Client: What surface of the target does this binder cover?

Consultant: A mostly helical, largely hydrophobic patch, with adjoining loops, on a LuxR family transcriptional regulator from an unclassified Streptomyces. Every structure and outcome here is computed, and none is confirmed by experiment.

Client: The target sequence is: MCEAATEGRLRAPGDPDGIPLLTGRERQTLFLVGTGAGNRLIARRLGISERTVRAHLSNAVRKIGVRSRAEAAVFAFAYLDLVDIPAAAEPR

The starting binder, a nanobody, is: QLQLVESGGGLVQAGGSMRLSCAASRNSDIGIMGWHRQAPGKQRELVAKILGGLILYADSVKGRFTISRDNTKNTVYLQMNSLKVEDTAVYYCAAIARSEPVWYWGQGTQVTVSS

Computed backbone of the complex, before any changes:
């Protein structure tokens, strides 16, 4: 039976079964990509380097099965709600 | 601090139309904007959200409501057509800043649909 889905997740690229595979930093990074943030803003918010942001995003896109930052943003918009963002592991 | 200023609510007969507006206090940091609503005795629910060209509607309003956004003014609109008594609720403007993983909420505006 079709549930009253509010977000249209069935059409977005990627595989939501990959969400549990994300680390906390990968989830935070992906969520912020889905809000329209660029890497500089993400790095500032999370207290990490832009290089580290790119690494987190690269890992996240592999786990959710998308091919680009644009697809990652659509995935995050469709599937990630604002939930508690866990305290970040120490960035380096 | 992001502030959201809503306008446009009120009383309308079933089958009628109403347009809500919401302006954000800052221009350059807003990512997702949208509308939620809360009917008496119910939990707050998403109505629609927008980010650039991406739009998502709740199934209950799809085809009747249209969200749009003027990015130059950081203003989001909700055009509500074919209103039903079930649409009666307080409607909240909501936004997420690009660098801040929290919802910001307006004070809410009452929409009452009478039969």
């Amino acid at each position: 039976m079709c549930e009253a889905a509010t977000e249209g997740r069935l059409r977005a690229p990627g595989d939501p079964d990959g969400i549990p595979l994300l680390t906390g930093r990968e989830r935070q990074t992906l969520f912020l990509v889905g809000t329209g943030a660029g890497n500089r803003l993400i790095a500032r918010r999370l207290g990490i380097s832009e290089r580290t942001v790119r690494a987190h995003l690269s890992n996240a896109v592999r786990k959710i099965g998308v091919r680009s930052r644009a697809e990652a943003a659509v995935f995050a918009f469709a599937y990630l709600d604002l939930v508690d963002i866990p305290a970040a592991a120490e960035p380096r | 601090q992001l502030q959201l200023v809503e306008s446009g609510g009120g009383l309308v007969q079933a089958g009628g139309s109403m347009r809500l507006s919401c302006a954000a206090s800052r221009n350059s940091d807003i990512g997702i904007m949208g509308w939620h609503r809360q009917a008496p005795g119910k939990q707050r629910e998403l109505v629609a959200k927008i980010l650039g060209g991406l739009i998502l509607y709740a199934d209950s309003v799809k085809g009747r409501f249209t969200i749009s956004r003027d990015n130059t003014k950081n203003t989001v609109y909700l055009q509500m057509n074919s209103l039903k008594v079930e649409d009666t609720a307080v409607y909240y403007c909501a936004a997420i800043a690009r660098s801040e993983p929290v919802w910001y909420w307006g004070q809410g505006t009452q929409v009452t649909v009478s039969s």

Where do they meet?

Consultant: Numbering runs sequentially along each chain, with no antibody scheme. The target's Phe77 is surrounded by the binder's Ile32 from CDR1 and Lys49, Leu51, Leu54 and Leu56 from CDR2. In CDR3, Ile96 rests on target Thr35, Pro101 on target Leu32 and Arg45, and Trp103 on target Leu82. Each mutant of the binder is compared with the reference, the best design up to that point.

Client: What's the binding outcome of p.Ala58His?

Consultant: No meaningful shift is predicted. Neither alanine nor histidine makes a lasting contact with the target from this CDR2 position, which probably explains the indifference. The reference keeps Ala58.

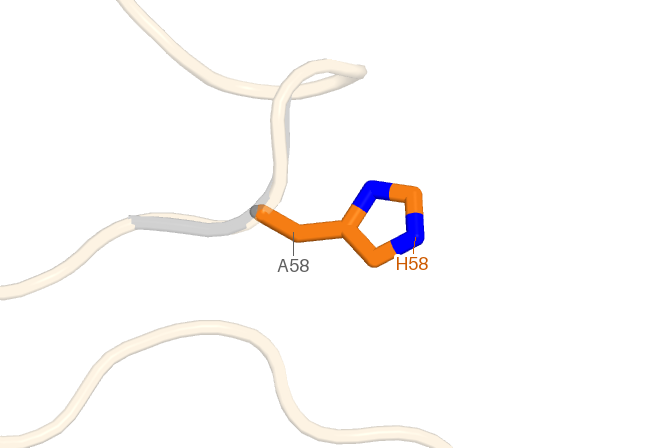
The p.Ala58His site, with the old binder laid onto the new pose, the old side chain gray and the new one orange; target residues, blue in close-ups, are too distant to appear. Each close-up shows one of several predicted models, with close polar atoms joined by dashes; the text counts only contacts that most of the models share.

Client: With p.Ser99Gly, would the binder hold the target more firmly?

Consultant: Yes, more firmly, by prediction. Ser99 in CDR3 only grazes target Leu41, whereas the glycine backbone hydrogen-bonds to target Thr35 and Arg45. Having no side chain, glycine may let the loop bend or approach closely enough to form those bonds. This mutant becomes the reference.

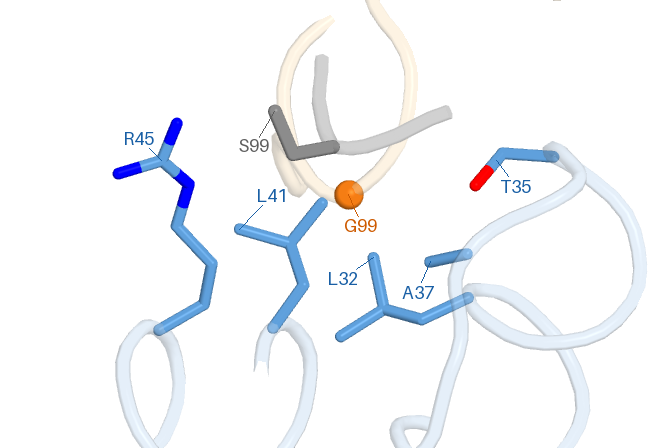
The p.Ser99Gly change beside target Leu32, Thr35, Ala37, Leu41 and Arg45.

Client: What's the binding verdict on p.Ile50Asp?

Consultant: Unfavorable: weaker predicted binding. Ile50 in CDR2 only brushes target Phe77, and the mutant has no reliable placement on the target, so contacts explain little. A charge in place of a hydrophobic side chain may unsettle the loop. Ile50 stays.

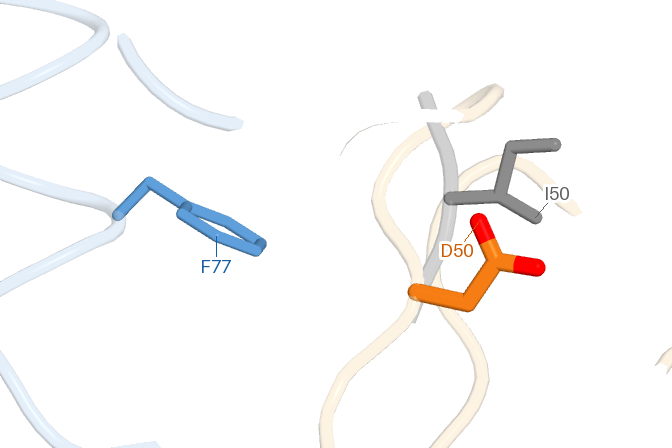
The p.Ile50Asp change beside target Phe77.

Client: Relative to the reference, is the p.Leu54Ile mutant a tighter or a looser binder?

Consultant: Looser, as modelled. Leu54 in CDR2 lies against target Val74 and Phe77, while the mutant's binding position is uncertain. Isoleucine is just as hydrophobic but branches closer to the backbone, suggesting that shape matters here. Leu54 stays.

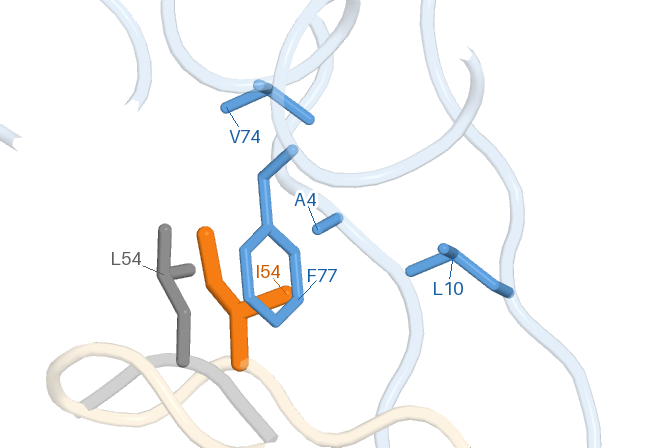
The p.Leu54Ile change with target Ala4, Leu10, Val74 and Phe77.

Client: Could p.Tyr57His boost binding to the target?

Consultant: No, binding is expected to stay level. Tyr57 in CDR2 has only a glancing contact with target Gly8, and histidine makes no consistent contact, so there seems little to lose. The reference keeps tyrosine.

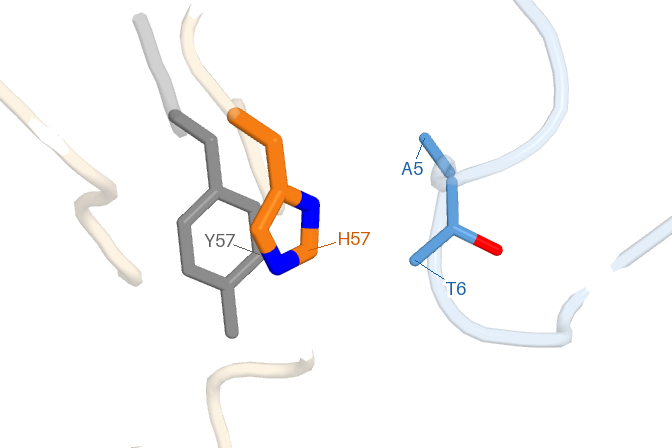
The p.Tyr57His change near target Ala5 and Thr6.

Client: What does p.Gly99Asn do to binding?

Consultant: It brings a predicted reduction. The reference bonds to target Thr35 and Arg45 through the backbone of its Gly99, and with asparagine no dependable complex emerges. A side chain may crowd this close approach or restrict the turn, which also fits serine ranking below glycine. Gly99 stays.

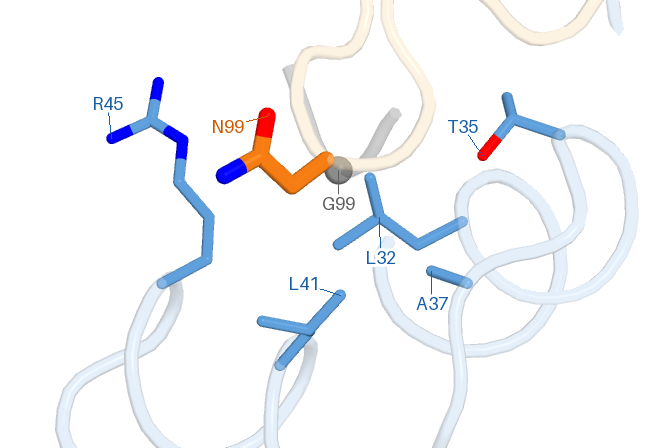
The p.Gly99Asn change with target Leu32, Thr35, Ala37, Leu41 and Arg45.

Client: Would p.Lys49Glu give the binder a firmer hold?

Consultant: No, the computed hold is far weaker. Lys49 in CDR2 lies against target Phe77 and hydrogen-bonds to its backbone. The mutant cannot be placed with confidence, but glutamate cannot donate that bond, and nearby target Asp81 may repel it. Lys49 stays.

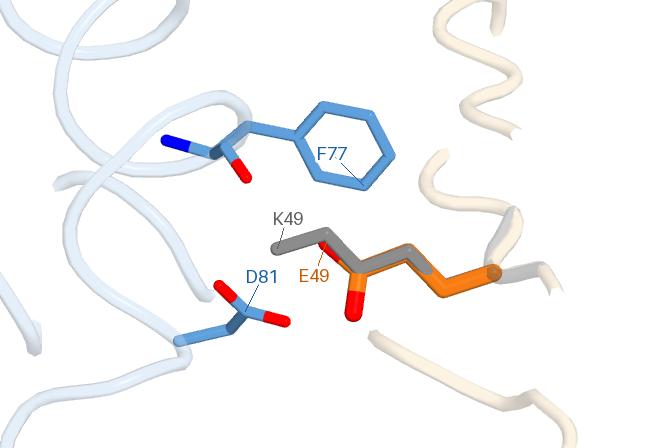
The p.Lys49Glu mutant laid onto the reference pose, with target Phe77 and Asp81.

Client: What's the verdict on p.Leu51Arg?

Consultant: Indifferent: no real difference in predicted binding. Like leucine, arginine at this CDR2 position sits against target Thr35 and Phe77, and it adds a hydrogen bond to the backbone of target Gly34. However, the binder shifts, and its Pro101 loses the contact with target Ile85 that it has in the reference. Gain and loss may cancel, and Leu51 is retained.

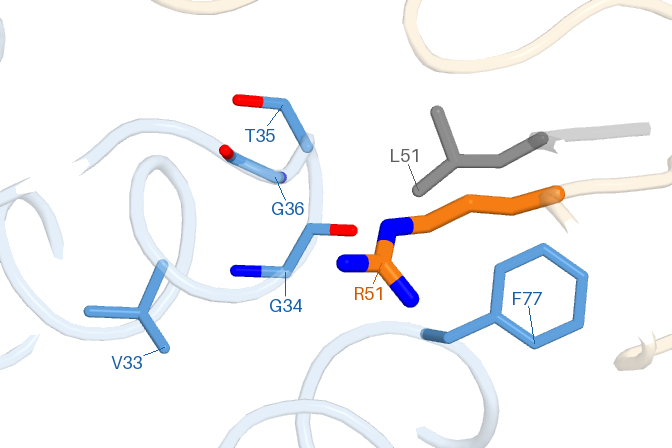
The p.Leu51Arg change with target Val33, Gly34, Thr35, Gly36 and Phe77.

Client: Is p.Gly99Asp tighter or looser than the reference?

Consultant: Looser, according to the prediction. Glycine's backbone bonds to target Thr35 and Arg45 give way to an uncertain arrangement. Serine, asparagine and aspartate all trail glycine, so the likely problem is having a side chain here, more than charge itself. Gly99 remains.

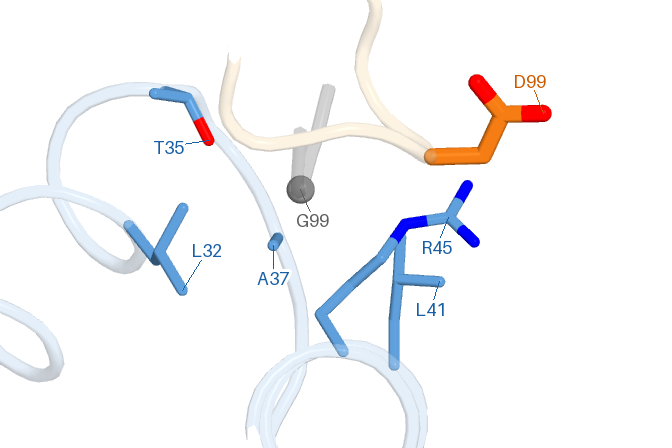
The p.Gly99Asp mutant laid onto the reference pose, with target Leu32, Thr35, Ala37, Leu41 and Arg45.

Client: Could p.Leu56Ile strengthen binding?

Consultant: No, it is predicted to reduce binding. In the reference, Leu56 of CDR2 nestles against target Leu10 and Phe77; the mutant finds no convincing fit. As at binder position 54, moving the branch point probably spoils the packing around that aromatic ring. Leu56 stays.

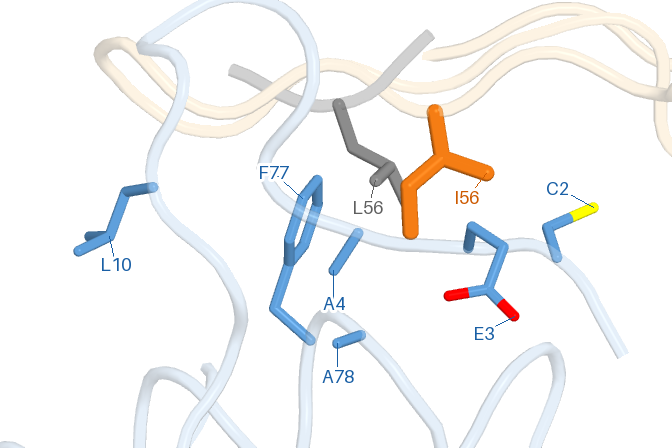
The p.Leu56Ile change with target Cys2, Glu3, Ala4, Leu10, Phe77 and Ala78.

Client: What's the binding outcome of p.Lys49Asn?

Consultant: A reduction in modelled affinity. The mutant's position on the target is unresolved. Asparagine can donate a hydrogen bond, but it may be too short to reach the backbone of target Phe77 and lie against that residue as lysine does. The reference is unchanged.

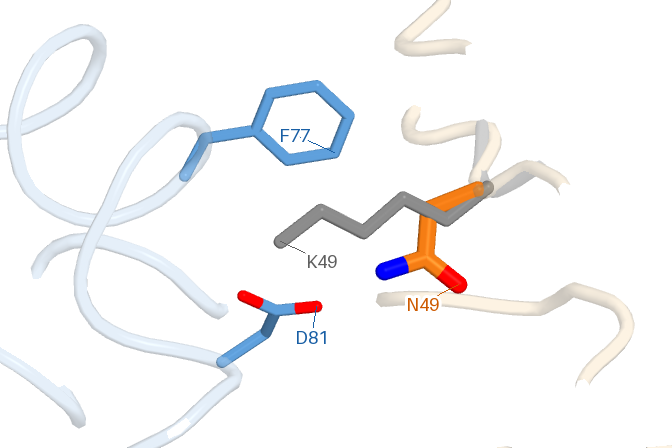
The p.Lys49Asn mutant laid onto the reference pose, with target Phe77 and Asp81.

Client: Would the binder hold on more firmly with p.Lys49Trp?

Consultant: No, far less firmly, as predicted. No trustworthy complex shows what replaces lysine's contacts with target Phe77, though a rigid, bulky ring may simply not fit. With glutamate and asparagine also losing, the site appears to favor a long, slender side chain with a positive, hydrogen-bonding tip. Lys49 remains.

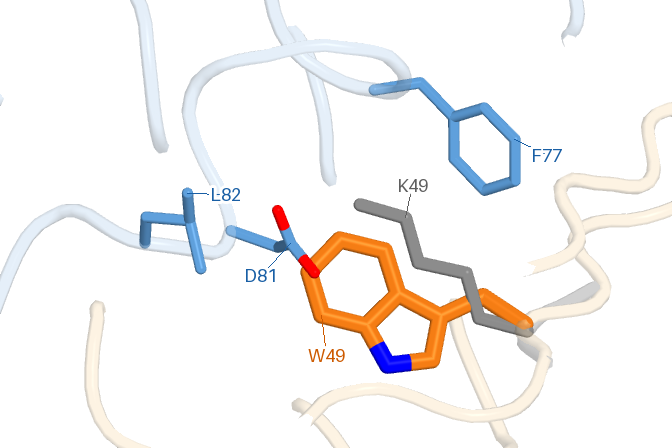
The p.Lys49Trp mutant laid onto the reference pose, with target Phe77, Asp81 and Leu82.

Client: What's the binding verdict on p.Ile96Leu?

Consultant: Indifferent: computed binding is about the same. Either side chain at this CDR3 position rests on target Phe31 and Thr35, so the spot seems to accept both shapes. The binder's Tyr92 and Trp105 also pick up contacts with target Pro91, to no evident benefit. The reference keeps Ile96.

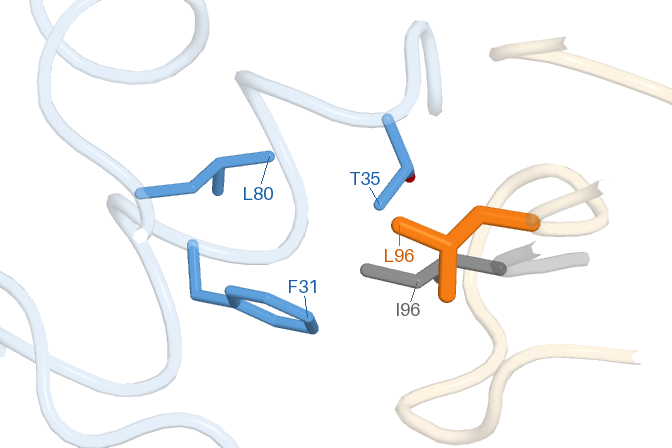
The p.Ile96Leu change with target Phe31, Thr35 and Leu80.

Client: Against the reference, does p.Val102Ala bind more tightly or more loosely?

Consultant: Neither; predicted affinity roughly matches it. Val102 in CDR3 has no persistent target contact, while alanine touches target Ala88. Meanwhile binder Ile32 loses target Thr35, and binder Pro101 loses target Ile85, perhaps offsetting the gain. Val102 is retained.

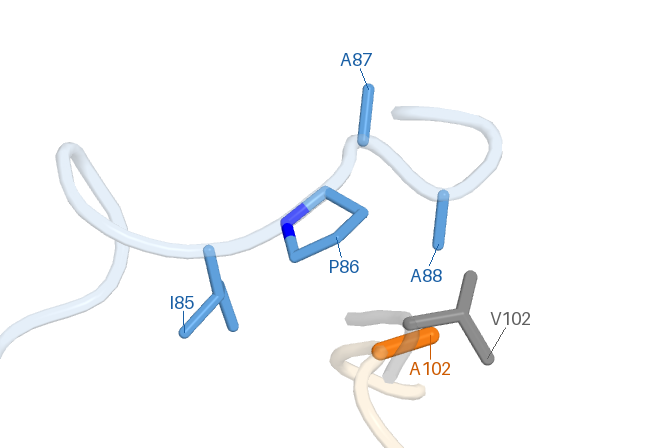
The p.Val102Ala change with target Ile85, Pro86, Ala87 and Ala88.

Client: Could p.Arg98Gly raise affinity for the target?

Consultant: No, it is expected to lower it. Arg98 in CDR3 lies along the target loop at Gly36 and Ala37, and the mutant has no well-defined placement. Glycine removes the side chain and, next to binder Gly99, may leave CDR3 too flexible. Arg98 stays.

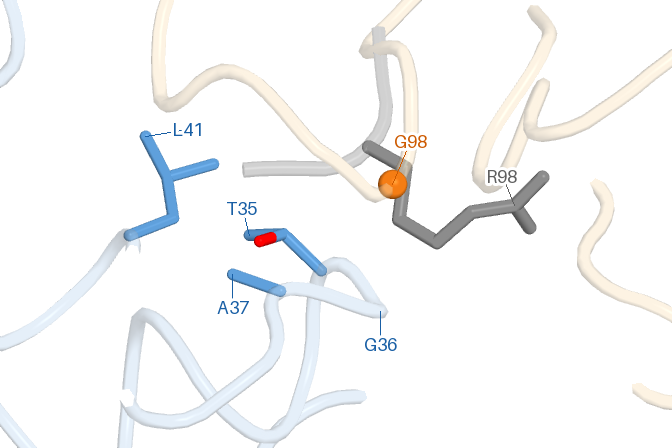
The p.Arg98Gly change with target Thr35, Gly36, Ala37 and Leu41.

Client: What's the binding outcome of p.Pro101Phe?

Consultant: A large predicted improvement. In the reference, Pro101 of CDR3 touches only target Ile85. Phenylalanine keeps that contact and reaches target Gln28, Phe31, Leu32, Leu46, Leu82 and Ala88. Its ring appears to fill a mostly hydrophobic pocket that proline leaves largely empty. This mutant becomes the reference.

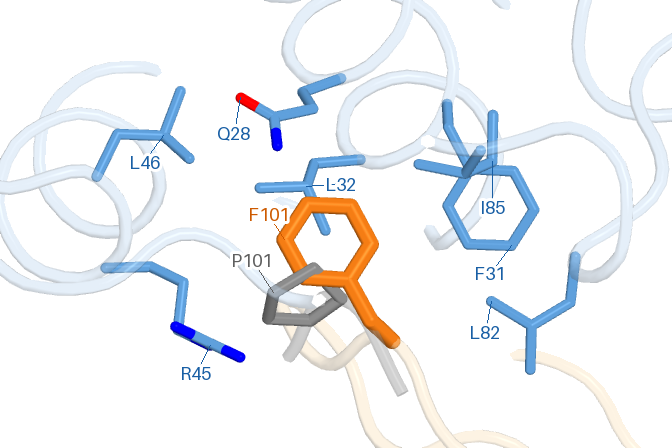
The p.Pro101Phe change with target Gln28, Phe31, Leu32, Arg45, Leu46, Leu82 and Ile85.

Client: With p.Trp103Arg, would the binder grip the target more firmly?

Consultant: Yes, the modelled grip is firmer. Trp103 in CDR3 leans on target Leu82; arginine preserves that contact and adds a salt bridge to target Asp81. Binder Phe101 loses its own contact with target Leu82, but the charge pair plausibly outweighs that. This change is carried forward too.

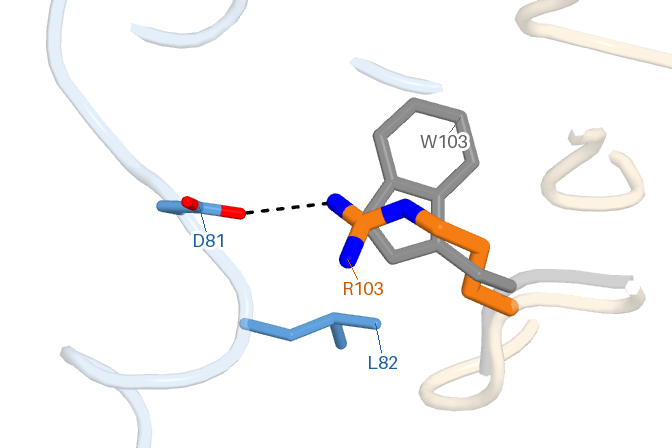
The p.Trp103Arg change with target Asp81 and Leu82.

Client: Which design ranks best overall?

Consultant: The one carrying p.Ser99Gly + p.Pro101Phe + p.Trp103Arg. Its predicted binding is far better than the starting design's, and its interface is modelled with confidence.

Its sequence is: QLQLVESGGGLVQAGGSMRLSCAASRNSDIGIMGWHRQAPGKQRELVAKILGGLILYADSVKGRFTISRDNTKNTVYLQMNSLKVEDTAVYYCAAIARGEFVRYWGQGTQVTVSS

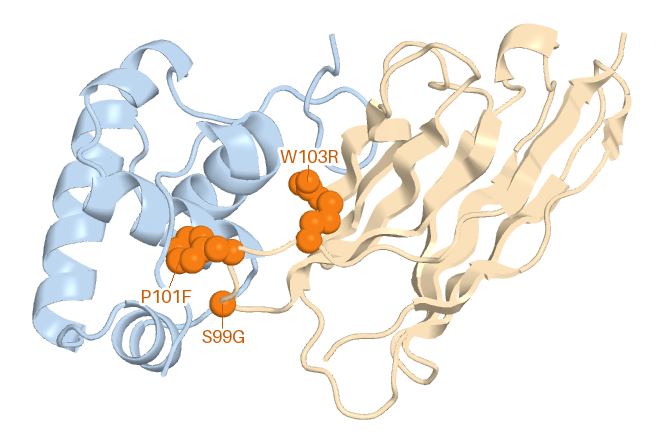
The whole final complex, with the target pale blue, the binder pale orange and the side chains that differ from the start as orange spheres.

Client: So what does this target want from a binder?

Consultant: The predictions favor a close fit around target Phe77, with binder Lys49 bonding to its backbone and Ile32, Leu51, Leu54 and Leu56 supplying hydrophobic contact. In CDR3 they favor Arg98 along the target loop, where in the final design it also bonds to the backbone of target Gly36, and Gly99 for backbone bonds to target Thr35 and Arg45. The largest gain comes from an aromatic ring at binder position 101, among target Phe31, Leu32, Leu46 and Ile85. A long, positive side chain at 103 suits target Asp81 and Leu82.

On the binder, the changes at 51, 57, 58, 96 and 102 are tolerated without benefit, so an added contact is not always a gain. The predictions argue against glutamate, asparagine or tryptophan at 49, aspartate at 50, glycine at 98, a side chain at 99, and even the mild-looking swap of leucine for isoleucine at 54 or 56.